Researcher: The target is a YdbL-like DUF1318 protein from Desulfotignum, possibly just one domain, and the binder is a nanobody.

Target sequence: MRIKQWALYTIIGIAAVLTLADSVPAQGIKERMKERLPVIAQLKTQGIVGENNRGYLDFVGNEKTHEALIAQENQDRKTVYAHIAKQQNTSLSVVEKNRALQLIERAAPGTYVQMPDGTWVQK

Starting nanobody: QVQLVESGGGLVQAGDSLRLSCAASGRTSGILTMGWFRQAPGKERERVASILLNNGNTDYADSVKGRFTISRDNAKRTLYLQMNTLKPEDTAVYYCAARFSVLDIYWGQGTQVTVSS

Where is the site?

Modeller: It covers the target's strand and loop residues from Asp58 to Gly61 and between Tyr112 and Lys123. All structures and effects here come from computation, not experiment. Numbering is sequential along each chain, with no antibody scheme.

Researcher: The first round is N55I, in CDR2. Is its prediction better, worse or a tie?

Modeller: Better, so it becomes the current lead. The binder's Asn55 hydrogen-bonds to the backbone of target Phe59 and Gly61 and touches Val60. Ile55 instead lies against target Tyr112, which plausibly suits a hydrophobic side chain. Other contacts shift too: binder Leu52 reaches Tyr112 and Arg47 bonds to the target's Gly118 backbone, while binder Leu32 leaves Tyr112 and Trp120.

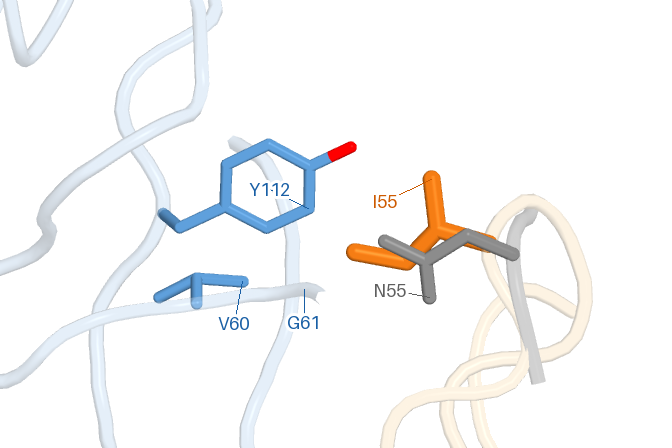
N55I near target Val60, Gly61 and Tyr112, with the old side chain gray, the new orange and target residues blue. In every panel, a dashed line is a polar contact in that particular model; the text goes by what most predictions agree on, which may be fewer bonds.

Researcher: Is S101P with V102K, in CDR3, predicted to bind more strongly?

Modeller: No, far more weakly, with no reliable placement. The binder's Ser101 grazes target Val121, and its Val102 rests on target Met115. Proline may constrain the loop, or lysine may put charge against a nonpolar surface.

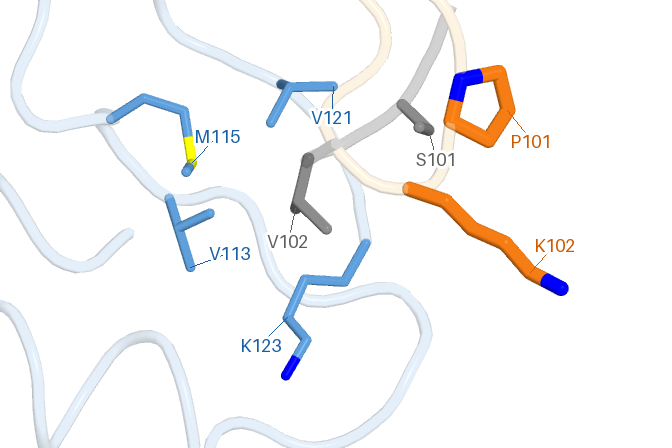
S101P and V102K near target Met115, Val121 and Lys123.

Researcher: Suppose S50L in CDR2 and V102I were present. Would predicted binding be poorer?

Modeller: Yes, much poorer, and the pose becomes uncertain. Both replacements add bulk at existing contacts, binder Ser50 against target Thr119 and Val102 against Met115. Either could cause crowding.

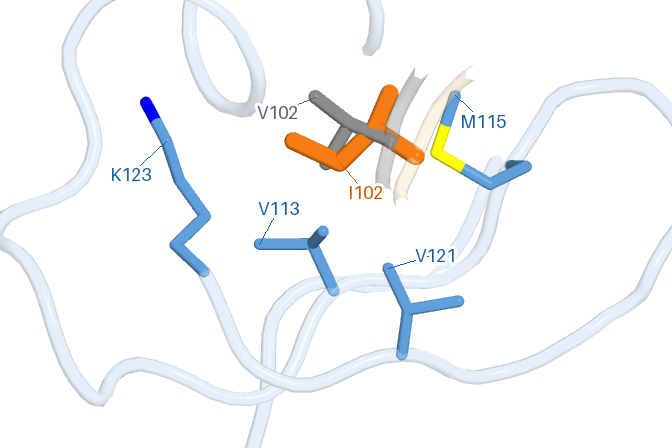
V102I near target Met115 and Val121.

Researcher: Is modelled complex formation favoured or disfavoured by L52M, in CDR2?

Modeller: Disfavoured. Like leucine, the binder's Met52 contacts target Tyr112 and Trp120, so the contacts alone don't explain it. A flexible, unbranched chain may fit those rings less snugly.

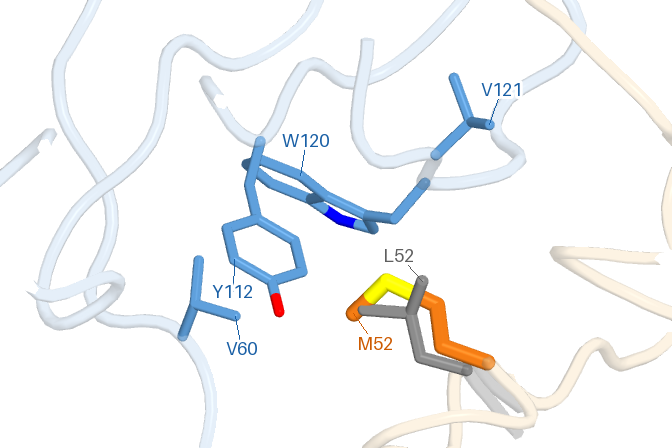
L52M near target Tyr112 and Trp120.

Researcher: How would you tag the prediction for L52W?

Modeller: Far worse, without a dependable pose. Tryptophan is probably too large for the space leucine fills beside the target's two rings.

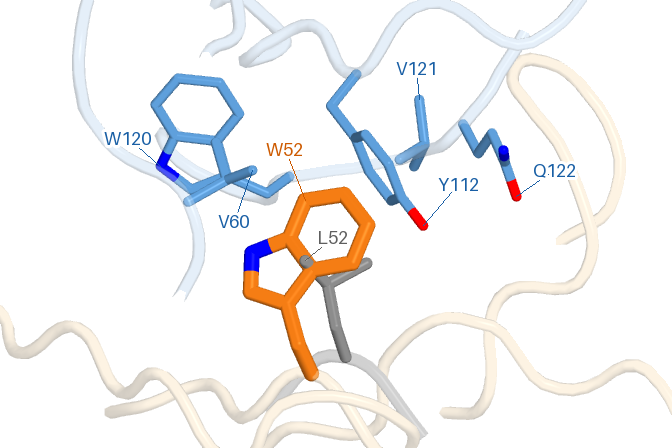
L52W near target Val60, Tyr112 and Trp120.

Researcher: Is V102T predicted to strengthen binding?

Modeller: No, it appears weaker. The binder's Val102 touches target Met115, whereas Thr102 makes no lasting contact. Their shapes are similar, so trading a methyl for a hydroxyl probably costs hydrophobic packing.

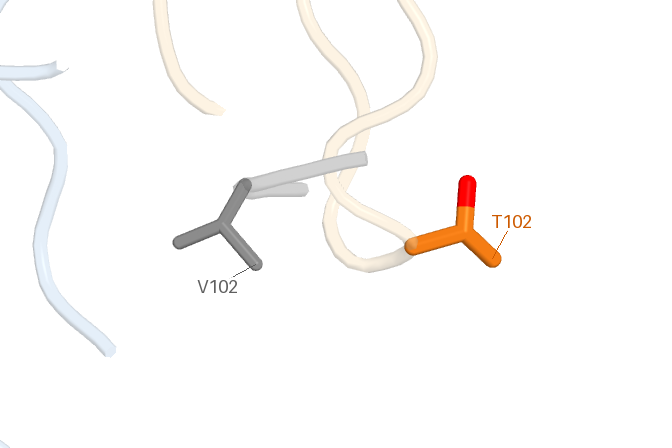
V102T, with no target residue close enough to draw.

Researcher: With D59I in CDR2, would we expect a poorer binder?

Modeller: Yes, a far poorer one that can't be placed with confidence. The binder's Asp59 lies against target Trp120. An aromatic neighbour might seem to invite isoleucine, but aspartate's charge or shape may matter more.

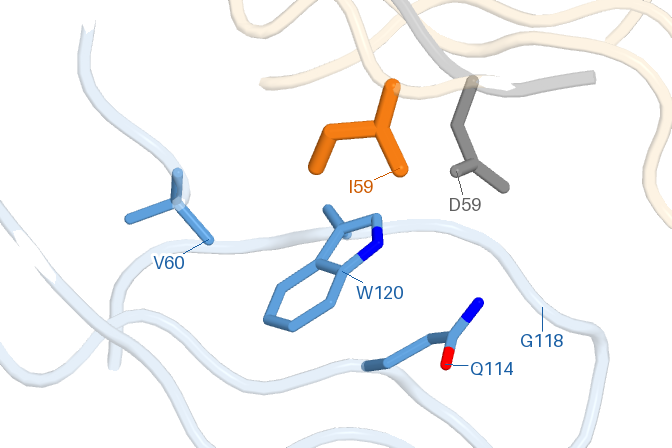
D59I near target Gln114 and Trp120.

Researcher: Does the prediction favour T33D in CDR1 with N54R in CDR2?

Modeller: It strongly disfavours them, and no trustworthy pose emerges. Binder Thr33 hydrogen-bonds to the target's Trp120 backbone, and binder Asn54 to target Tyr112. Aspartate normally can't donate such a bond and arginine may overreach, but their effects can't be separated.

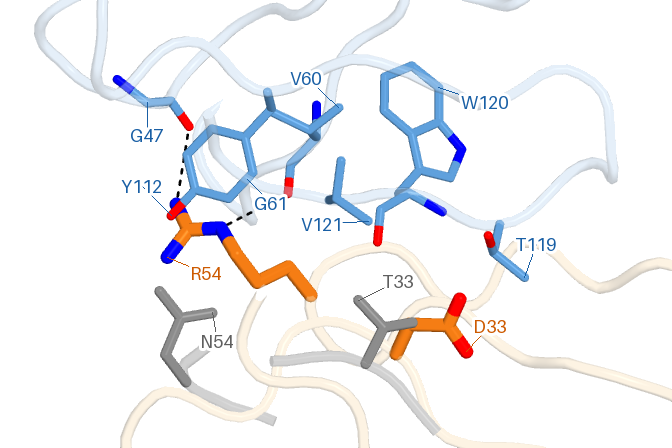
T33D and N54R near target Tyr112, Thr119 and Trp120.

Researcher: Is N54W predicted to be better, worse or a tie?

Modeller: Much worse, with the binder's position unresolved. A bulky ring replaces the small amide bonded to target Tyr112, suggesting that this spot needs a compact polar group.

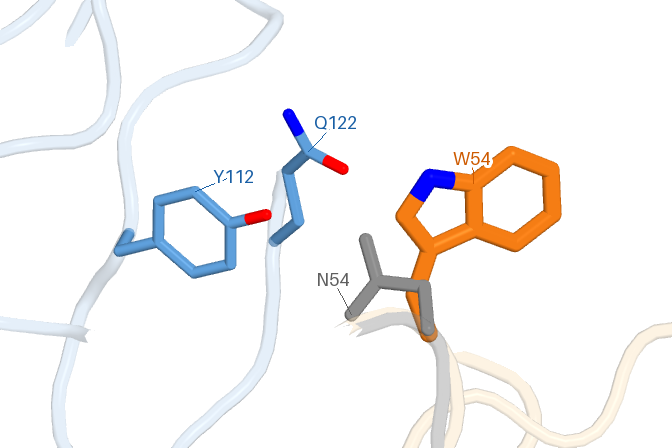
N54W near target Tyr112 and Gln122.

Researcher: Should F100L, in CDR3, bind more strongly?

Modeller: No, predicted binding is comparable, and the current lead stays. Neither side chain keeps a contact with the target, which may explain the tolerance.

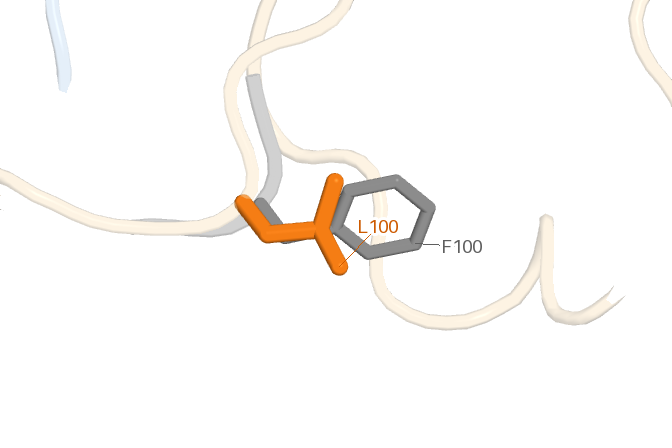
F100L, with no target residue within drawing range.

Researcher: Suppose we had N54D and I55W. Would modelled binding suffer?

Modeller: Yes, greatly, leaving no credible pose. Both binder residues meet target Tyr112 in the current lead. New charge could upset the hydrogen bond, or tryptophan could crowd the packing.

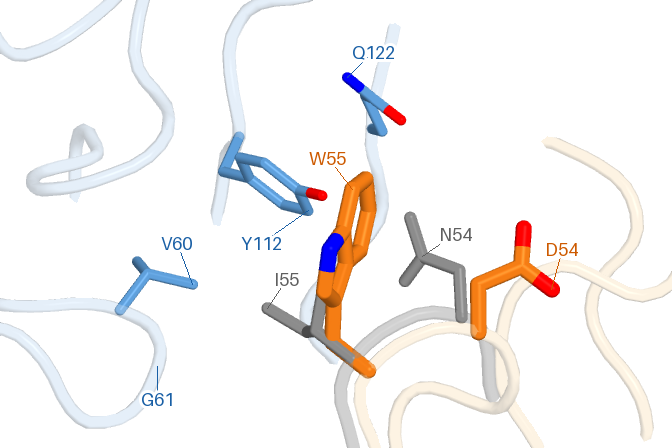
N54D and I55W near target Val60, Gly61 and Tyr112.

Researcher: Is the computed complex favoured by S50N with I55V?

Modeller: It is heavily disfavoured, and its arrangement is uncertain. Asparagine adds bulk beside target Thr119, while valine shortens the side chain against target Tyr112. Either could be responsible.

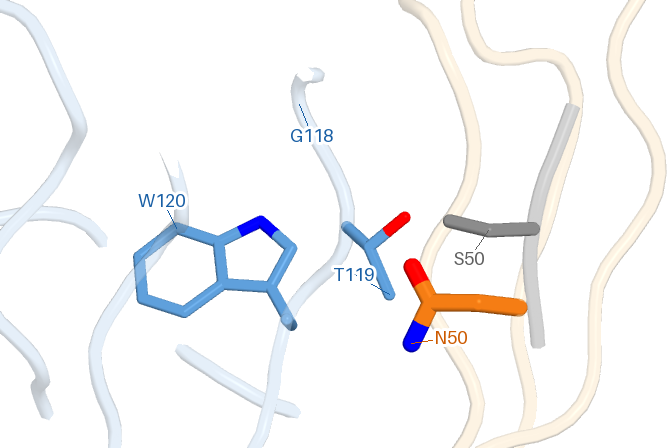
S50N near target Gly118, Thr119 and Trp120.

Researcher: What tag does the prediction give R99E, in CDR3?

Modeller: Far worse, with no reliable pose. The binder's Arg99 forms a salt bridge with target Asp117, hydrogen-bonds to Thr119 and lies against Met115 and Val121. Glutamate is shorter and would probably repel Asp117.

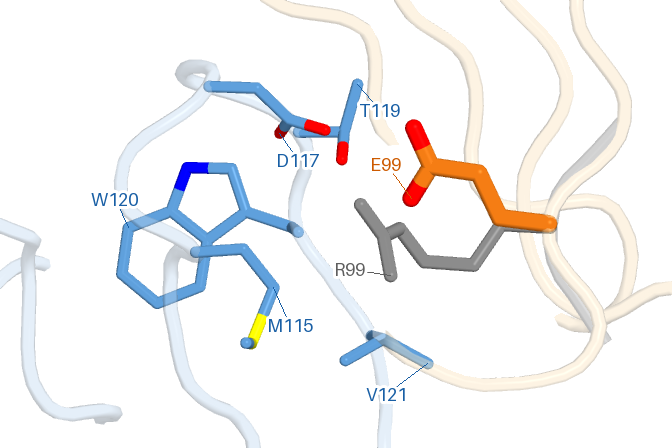
R99E near target Met115, Asp117, Thr119 and Val121.

Researcher: Is L52I with L103R, in CDR3, predicted to bind more strongly?

Modeller: Yes, and both enter the current lead. Binder Ile52 keeps leucine's contacts with target Tyr112 and Trp120, while position 103 has no steady contact before or after. Different branching might improve the fit, but the contacts don't explain the gain, and neither replacement earns the credit alone.

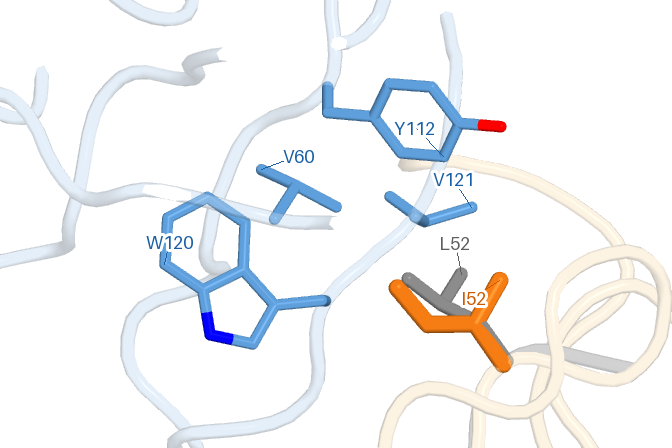
L52I near target Tyr112 and Trp120.

Researcher: If N57R were present in CDR2, would predicted binding be poorer?

Modeller: No, better, so it joins the current lead. The binder's Asn57 only brushes target Val60 and Gly61. Arg57 forms a salt bridge with target Asp58, hydrogen-bonds to the Phe59 and Val60 backbone, and packs against Val60 and Trp120. Its length and charge probably make this possible. Binder Thr33 also regains packing against target Thr119.

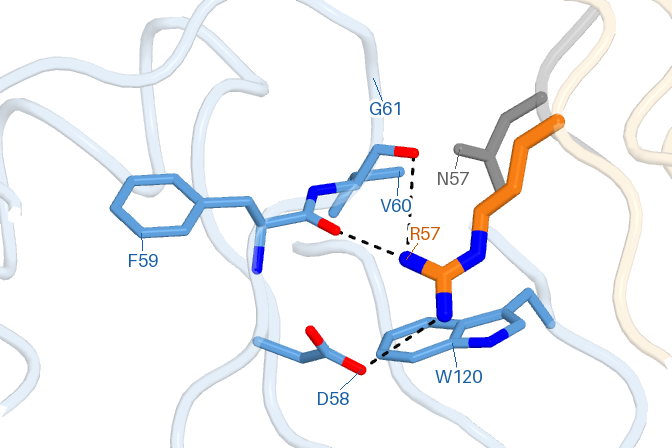
N57R near target Asp58, Phe59, Val60 and Trp120.

Researcher: Is modelled complex formation favoured or disfavoured by D59N?

Modeller: Disfavoured. Both side chains just graze target Trp120, but the binder loses Arg57's salt bridge, Arg47's backbone bond and Thr33's packing. Since isoleucine also fares badly here, the negative charge may help position the binder's arginines.

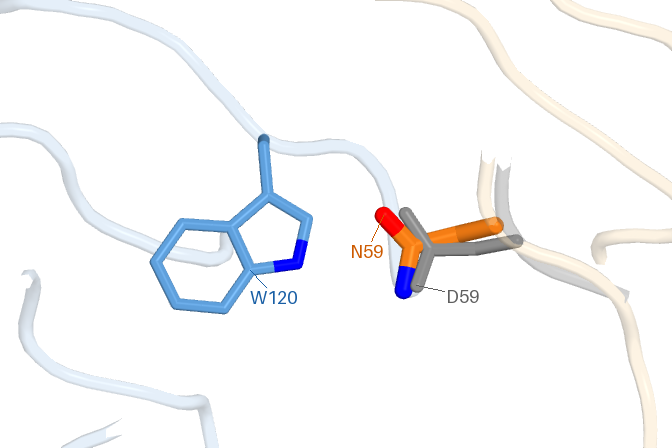
D59N near target Trp120.

Researcher: Which design is best overall?

Modeller: The one carrying L52I, N55I, N57R and L103R. It is predicted to bind far better than the start, with a confidently modelled interface in which Ile55 now rests on target Val60.

Final sequence: QVQLVESGGGLVQAGDSLRLSCAASGRTSGILTMGWFRQAPGKERERVASIILNIGRTDYADSVKGRFTISRDNAKRTLYLQMNTLKPEDTAVYYCAARFSVRDIYWGQGTQVTVSS

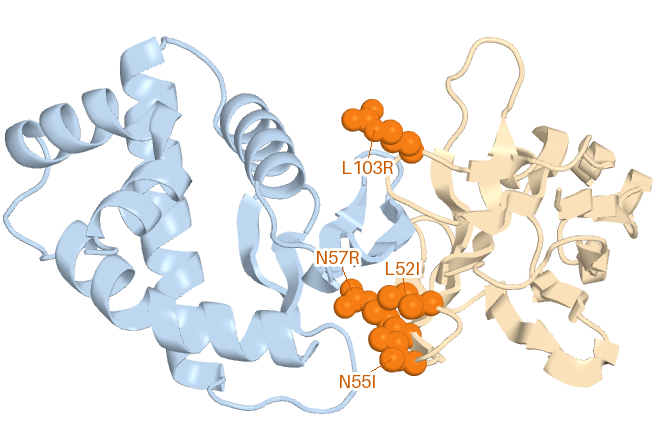
The final complex, with the target pale blue, the binder pale orange and the changed side chains as orange spheres.

Researcher: What does this target want from a binder?

Modeller: The predictions favour arginines at binder positions 57 and 99, pairing with target Asp58 and Asp117. They favour branched hydrophobic side chains at 52 and 55, against the target's Val60, Tyr112 and Trp120, and valine at 102 against Met115. The best design also keeps hydrogen bonds from Thr33, Arg47 and Asn54, framework Phe37 against target Asp117 and Thr119, and Asp59 as likely support.

They argue against methionine or tryptophan at 52, tryptophan at 54, removing the charge at 59, reversing it at 99, and threonine at 102. Enlarging Ser50 also looks risky, though that evidence comes only from paired replacements.